Biochemist: The starting design is a helical minibinder of 81 residues, and its target is the 50S ribosomal protein L7ae from Bacillota.

The target sequence is: MNHIYGTLGIAKAARKLVSGDLLIDAIAQKRVNLVIVCEDASDRTKKNIQNKCAHYLIPCHVYGTVAQMSAALSAHRVAVGIADQGFSKSILNSLKEVKV

The starting binder is: DPERELEEEILEKGAELLGELLNIKSLAGFARRIREFARRRGISSRLFRRVADSALRLARENLGDEALVRGFEAAFREVLQ

In silico complex, binder last:
């Protein structure tokens, strides 16, 4: 399991993830520090989330697949928000190392 | 189920503690933050060992970095002695 999905699993256990129907509102309220959207999410979904993140100045990265994210979160999810600075910083650092 | 609820709380607290440690780069830094976390979050000494064990289990199961996990383990051992 790579470090990004391992960290997401830990953040879920800490109850620091926002996903599903609550995600867009959490972005608008700036309750998340980082958003990850799956590469194989629909173009409409990716565009909607990326536009909201850009508007509210929330970092947003397209990474991984719906299968990988859903396995890490034990639920079907195309995107997730991280509501914690520590988990977000760790994931961002890992994203830099993966995409050289 | 009260016992299951306690186990879930310990897991959650262990995960929270890991979140505070992930970006620290030294053994002394780990130990300092662990002590501060226990104090700030009101974790009783009776529960602290279980929270630390939960954090270590989560780190071993979810992070593929043995050196990092050994650093966490050493810091927990220092704080718990």
């Amino acid at each position: 399991m790579n470090h990004i999905y391992g960290t997401l699993g830990i953040a879920k256990a800490a109850r620091k993830l926002v996903s599903g129907d609550l995600l867009i509102d959490a972005i608008a309220q700036k309750r998340v520090n980082l958003v990850i959207v799956c590469e194989d999410a629909s173009d409409r979904t990716k565009k909607n989330i990326q536009n909201k993140c850009a508007h509210y100045l929330i970092p947003c990265h397209v990474y991984g697949t719906v299968a990988q994210m859903s396995a890490a979160l034990s639920a079907h999810r195309v995107a997730v928000g991280i509501a914690d600075q520590g988990f977000s910083k760790s994931i961002l650092n890992s994203l830099k190392e993966v995409k050289v | 189920d009260p016992e299951r609820e306690l186990e879930e709380e310990i897991l959650e607290k262990g995960a929270e503690l890991l979140g505070e440690l992930l970006n620290i780069k030294s053994l002394a830094g780990f130990a300092r933050r662990i002590r501060e976390f226990a104090r700030r979050r009101g974790i009783s000494s009776r529960l602290f060992r279980r929270v630390a064990d939960s954090a270590l289990r989560l780190a071993r199961e979810n992070l593929g970095d043995e050196a990092l996990v050994r650093g966490f383990e050493a810091a927990f051992r220092e704080v718990l002695q």

How does it sit?

Structural biologist: All the structures and outcomes here are computed predictions, untested by experiment. The binder's first helix makes most of the contacts. Its Glu12 lies against target Ala14 and forms a salt bridge with target Arg15. Binder Ala15 nestles among target Ile10, Ala13 and Ala14, while binder Glu16 touches target Ala14 and binder Leu18 meets Ile10.

Farther along, binder Leu22 rests on target Phe87 and Ser90, and binder Asn23 touches target Lys89 and hydrogen-bonds to the target backbone at Gly86 and Ser90. From the binder's third helix, Asn62 and Leu63 also reach Ile10, with Asn62 touching target Gly6. This design is our first reference.

Biochemist: What happens with binder Glu12 to Ile?

Structural biologist: The modelled interface deteriorates sharply. Isoleucine cannot form the salt bridge to target Arg15, and the binder no longer has a reliable placement. That suggests the charge pair helps position this design.

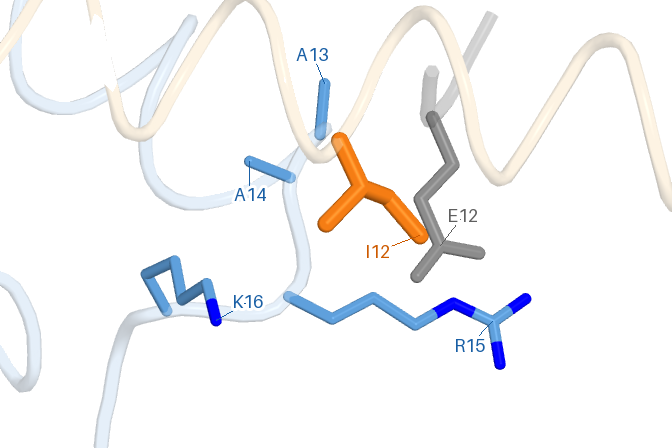
Binder Glu12 to Ile is overlaid on the earlier pose, with the old side chain gray, the new one orange, and target Ala13, Ala14, Arg15 and Lys16 blue. These views use one predicted model apiece and draw its polar contacts as dashes; the description keeps to bonds found in a majority of the models.

Biochemist: And Glu16 to Met, Leu18 to Tyr and Asn23 to His, all in the binder's first helix?

Structural biologist: Together they are strongly disfavored by the calculation. The binder shifts: Met16 still touches target Ala14, and Tyr18 reaches target Phe87 as well as Ile10. His23 lies against target Gln85 and Gly86 and keeps the Gly86 hydrogen bond, but loses Ser90 and Lys89. Binder Leu58 gains contact with Ile10 as Leu63 loses it, and Glu12 leaves target Ala14. The larger rings may disturb the fit, though no single substitution can be blamed.

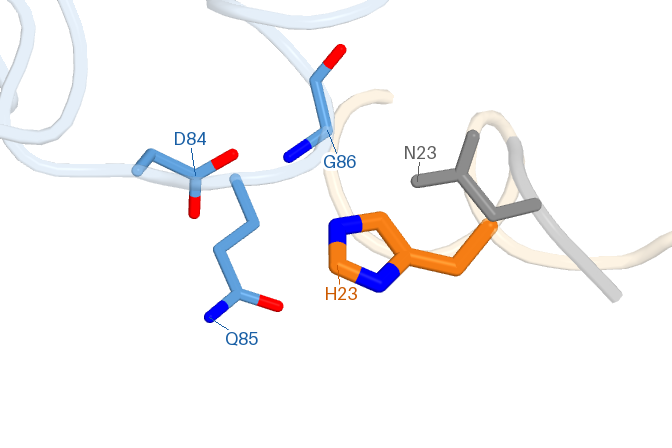
Binder Asn23 to His is shown near target Asp84, Gln85 and Gly86, with the old binder laid onto the new pose.

Biochemist: What about Ala67 to Glu, in the binder's fourth helix?

Structural biologist: Predicted affinity falls steeply. Ala67 has no consistent contact with the target, yet the variant cannot be placed with confidence. The contacts do not explain this result.

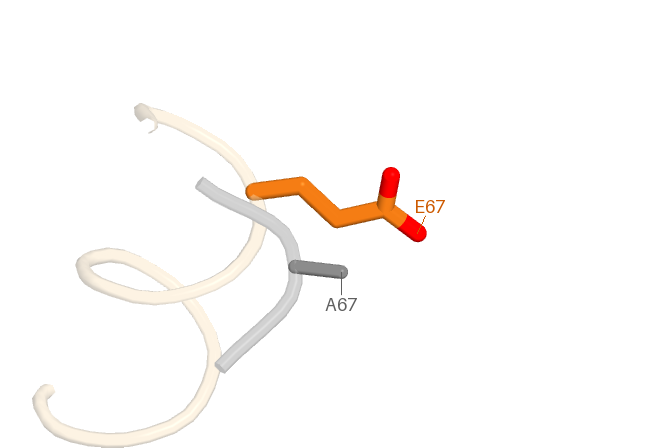
Binder Ala67 to Glu is overlaid on the earlier pose, with no target residue close enough to draw.

Biochemist: The next step combines binder Glu12 to Pro, Glu16 to Asp and Leu63 to Glu. How does it fare?

Structural biologist: It is predicted to destabilize the complex greatly, and no dependable pose emerges. Proline removes the charge that pairs with target Arg15 and can distort a helix, aspartate suits helices less than glutamate does, and Glu63 puts a charge where leucine meets target Ile10. Any of these could contribute.

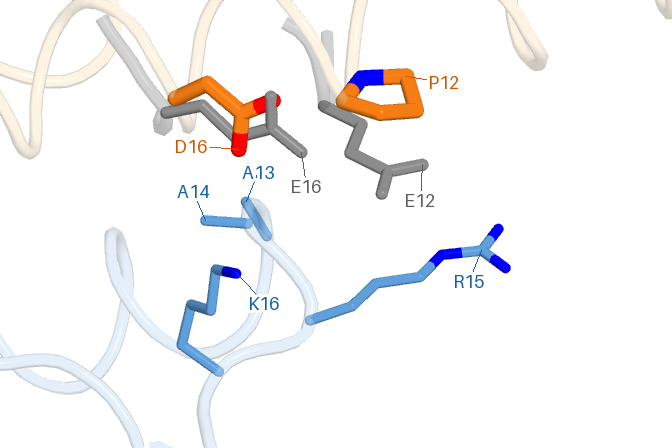
Binder Glu12 to Pro and Glu16 to Asp appear on the earlier pose beside target Ala13, Ala14, Arg15 and Lys16.

Biochemist: How about binder Ala15 to Glu, Asn23 to Glu and Leu63 to His?

Structural biologist: The calculation strongly disfavors this set and leaves the binder's position uncertain. Glutamate probably fits poorly in Ala15's snug, nonpolar site among target Ile10, Ala13 and Ala14. At binder position 23, it cannot donate a hydrogen bond as asparagine can, and His63 brings a polar ring to a hydrophobic contact. Their separate effects are unknown.

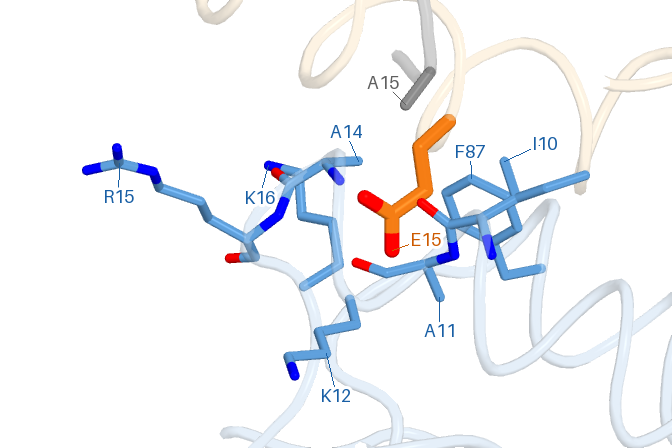
Binder Ala15 to Glu appears on the earlier pose among target residues including Ile10, Ala14, Arg15 and Phe87.

Biochemist: What does binder Glu16 to Val do alone?

Structural biologist: The modelled interface deteriorates badly, with no trustworthy pose left. Glu16 touches only target Ala14 in the reference, so the contacts say little about why. Valine's branching near the backbone may suit this helical site poorly, or the negative charge may matter.

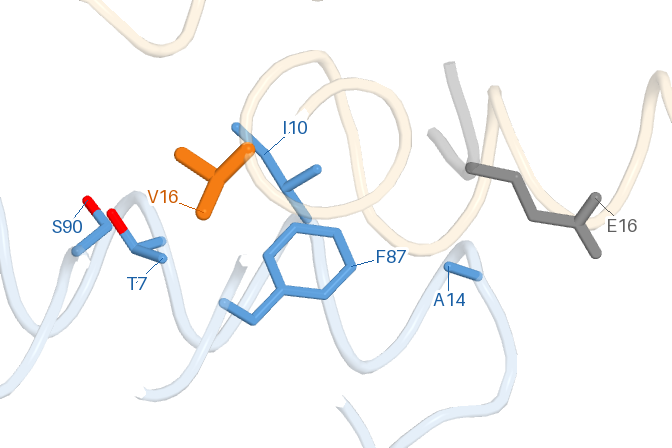
Binder Glu16 to Val is overlaid on the earlier pose near target residues including Ile10, Ala14 and Phe87.

Biochemist: And binder Leu11 to Met, Glu12 to Gly and Leu22 to Ala?

Structural biologist: Predicted affinity falls a long way, and the placement becomes unreliable. Leu11 only grazes target Ala13, but the other two positions are more involved. Glycine removes the salt bridge and may loosen the helix, while alanine is probably too short to replace Leu22 against target Phe87 and Ser90.

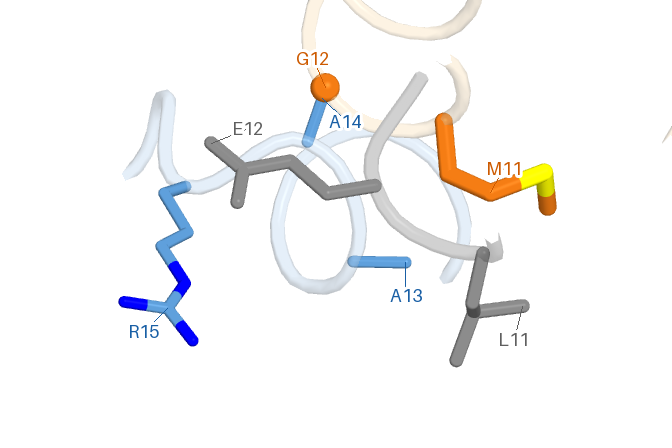
Binder Glu12 to Gly and Leu11 to Met appear on the earlier pose beside target Ala13, Ala14 and Arg15.

Biochemist: What comes of Phe48 to Met, in the binder's third helix?

Structural biologist: It is favored by the calculation and becomes the reference. Neither side chain makes a lasting target contact, and binder Asn23 actually loses its hydrogen bond to target Ser90. The contacts do not account for the gain, which might come from packing within the binder.

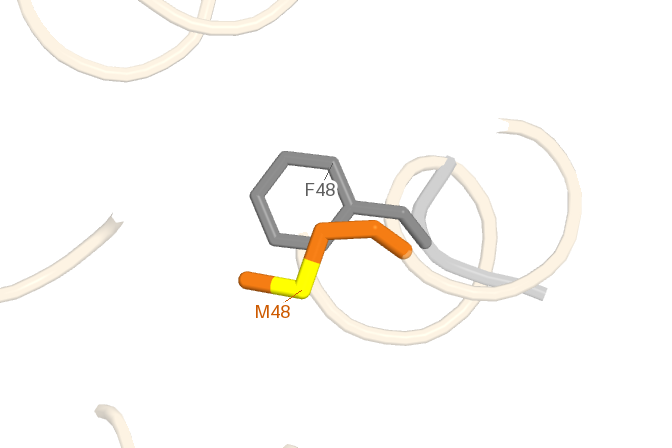
Binder Phe48 to Met is shown with no target residue close enough to draw.

Biochemist: With Met48 in place, what does binder Glu12 to Ile do?

Structural biologist: It is again predicted to destabilize the complex severely, though this time there is a pose to inspect. Ile12 touches target Ala14 but not Arg15, and binder Glu16 loses its contact with target Ala14. Binder Glu8 picks up a salt bridge to Arg15, which apparently does not compensate.

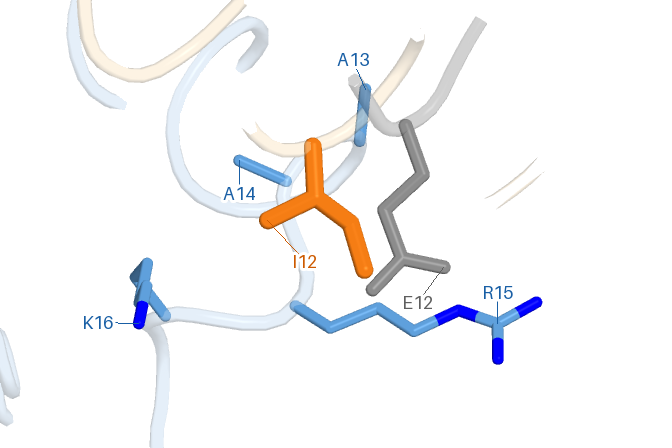
Binder Glu12 to Ile is shown beside target Ala13, Ala14, Arg15 and Lys16.

Biochemist: And binder Glu16 to Arg?

Structural biologist: That is heavily disfavored by the calculation, which finds no convincing placement. A long, positive side chain replaces the acid beside target Ala14. Since valine also fares poorly, the negative charge may be useful near a target segment that carries Arg15 and Lys16, although Glu16 shows no salt bridge.

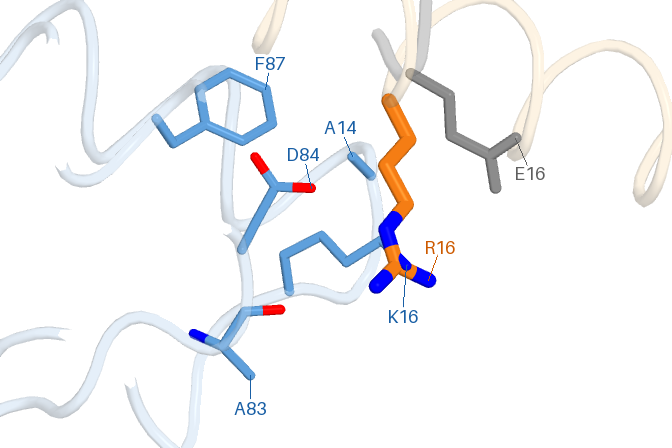
Binder Glu16 to Arg appears on the earlier pose near target Ala14, Lys16, Ala83, Asp84 and Phe87.

Biochemist: What about binder Glu12 to Lys?

Structural biologist: Predicted affinity falls sharply, and the pose is no longer well defined. Lysine cannot form the salt bridge with target Arg15 and may repel that residue instead.

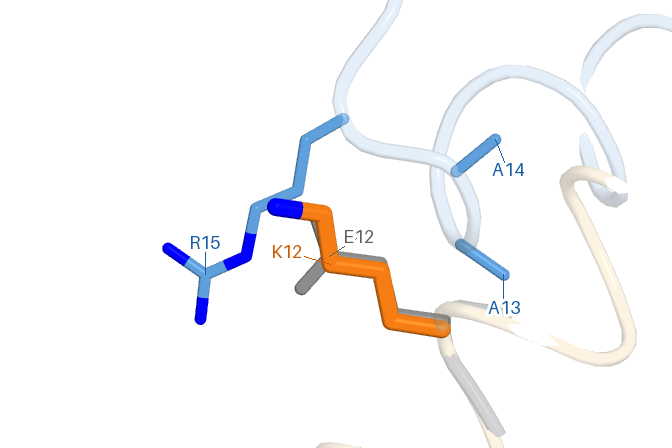
Binder Glu12 to Lys is overlaid on the earlier pose beside target Ala13, Ala14 and Arg15.

Biochemist: How does Asn62 to Lys fare, in the binder's third helix?

Structural biologist: The modelled interface improves, so Lys62 joins Met48 in the reference. Lysine touches target Gly6 and Ile10, just as asparagine does. Its longer hydrocarbon stretch may cover that nonpolar patch better, but the unchanged partners leave the reason open.

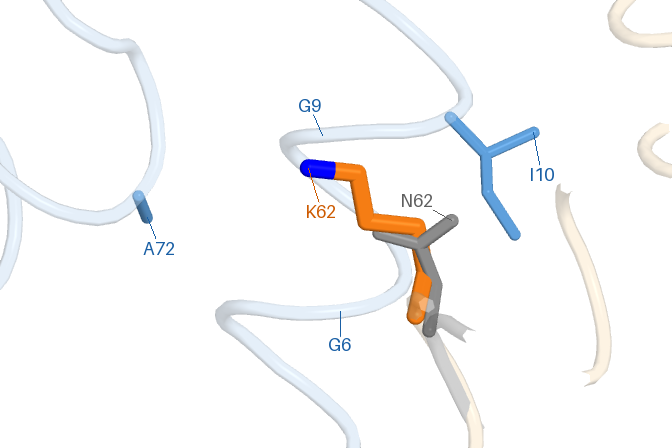
Binder Asn62 to Lys is shown with target Gly6, Gly9, Ile10 and Ala72.

Biochemist: The next step combines binder Glu12 to Ile, Gly14 to Ala and Phe30 to Arg. What happens?

Structural biologist: The combination is predicted to stabilize the complex, and all three substitutions enter the reference. Ile12 lies against target Arg15, giving up the salt bridge and the contact with target Ala14. Binder positions 14 and 30 have no persistent target contact before or after. The third helix engages more broadly, with Leu58 reaching target Ile10, Lys62 adding target Gly9 and Leu63 adding target His3. Binder Leu22 loses target Ser90.

Alanine may steady the first helix better than glycine, and the broader packing may make the salt bridge dispensable. Still, no one substitution can take the credit, particularly as Ile12 alone is strongly disfavored in both earlier backgrounds.

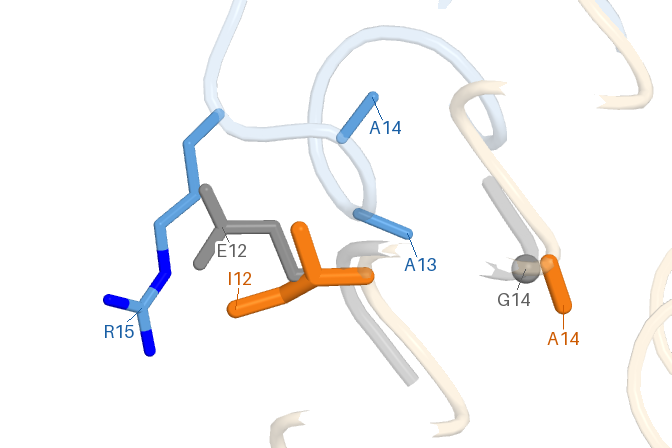
Binder Glu12 to Ile and Gly14 to Ala are shown with target Ala13, Ala14 and Arg15.

Biochemist: What if binder Ile12 then goes to Val?

Structural biologist: Predicted affinity is essentially unchanged, and the reference keeps Ile12. Valine retains the contact with target Arg15 and adds target Ala14, so either branched side chain seems adequate in this background.

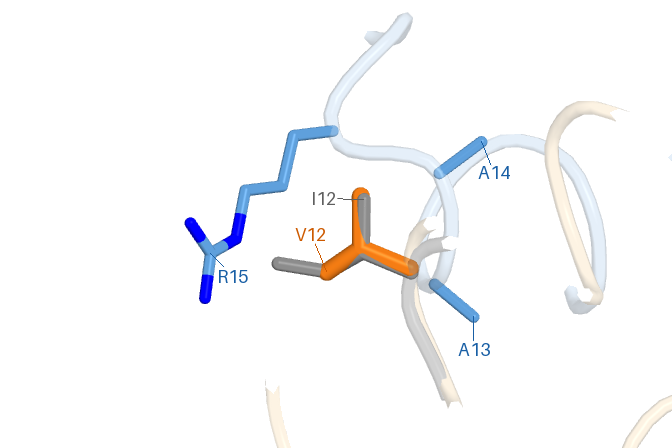
Binder Ile12 to Val is shown beside target Ala13, Ala14 and Arg15.

Biochemist: And binder Leu18 to Phe?

Structural biologist: The modelled interface deteriorates, so Leu18 stays. Phenylalanine still meets target Ile10, and binder Leu22 regains target Ser90. However, binder Lys62 loses target Gly9, and Asp65, in a binder loop, loses its hydrogen bond and packing with target His3. The bulkier ring may nudge that side of the binder away.

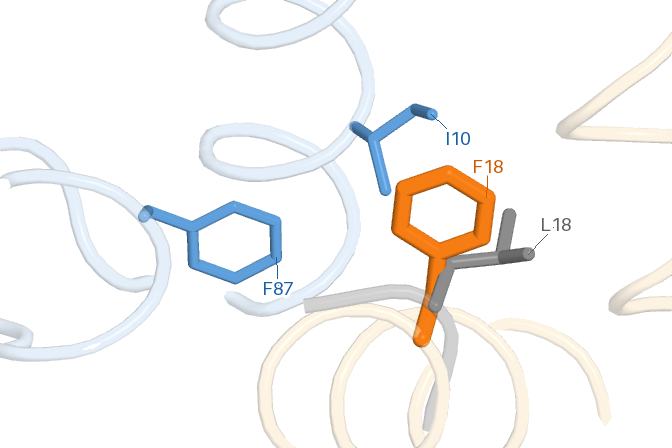
Binder Leu18 to Phe is shown with target Ile10 and Phe87.

Biochemist: What about binder Ala15 to Ile, Leu58 to Ile and Lys62 to Arg?

Structural biologist: They are strongly disfavored by the calculation, and no secure pose remains. All three original residues touch target Ile10, so its surroundings change on several sides at once. Crowding at the small Ala15 site is plausible, but this step does not isolate it.

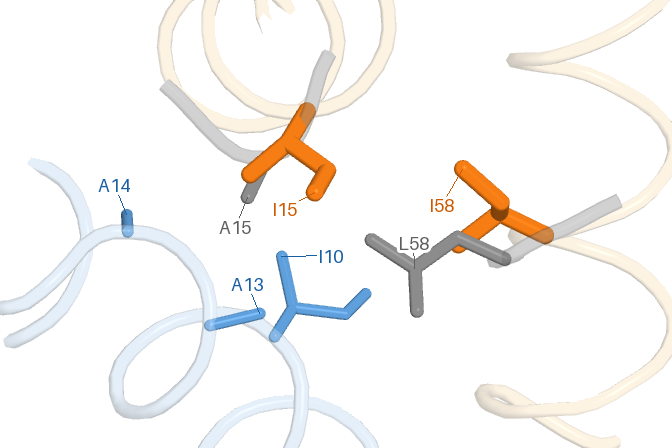
Binder Ala15 to Ile and Leu58 to Ile appear on the earlier pose near target Ile10, Ala13 and Ala14.

Biochemist: Which design comes out best overall?

Structural biologist: The one carrying Glu12 to Ile, Gly14 to Ala, Phe30 to Arg, Phe48 to Met and Asn62 to Lys. The calculation favors it greatly over the start, and its interface is predicted with confidence.

Its sequence is: DPERELEEEILIKAAELLGELLNIKSLAGRARRIREFARRRGISSRLMRRVADSALRLAREKLGDEALVRGFEAAFREVLQ

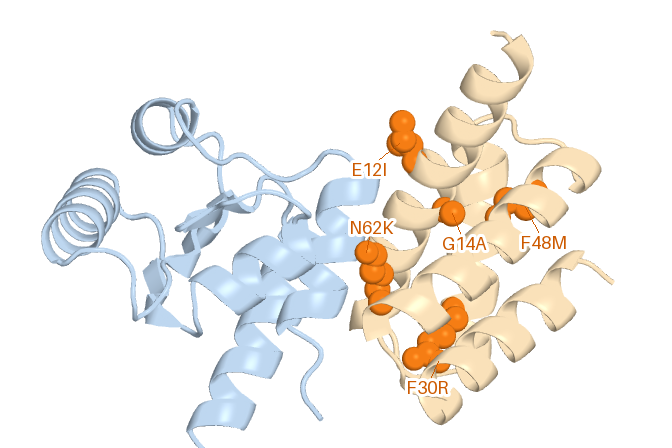
The whole final complex is shown with the target pale blue, the binder pale orange and the side chains that differ from the start as orange spheres.

Biochemist: So what does this target want from a binder?

Structural biologist: The predictions favor close nonpolar packing around target Ile10, supplied by the binder's small Ala15, leucines at 18, 58 and 63, and the long side chain of Lys62. On one flank, binder Leu22 covers target Phe87 while Asn23 hydrogen-bonds to the target backbone at Gly86 and Ser90. On the other, binder Leu63 touches target His3 and Asp65 hydrogen-bonds to it.

Opposite target Arg15, the preference at binder position 12 depends on context. Glutamate is favored in the earlier designs, while isoleucine and valine serve about equally in the final background. Positions without steady target contact matter too, with binder Met48 favored and Glu67 strongly disfavored.

The predictions argue against lysine at binder position 12, valine or arginine at 16, and phenylalanine at 18. Less certainly, since the evidence comes from combined substitutions, they also discourage helix breakers at 12, larger residues at 15, a shorter one at 22, replacing Asn23, and polar residues at 63.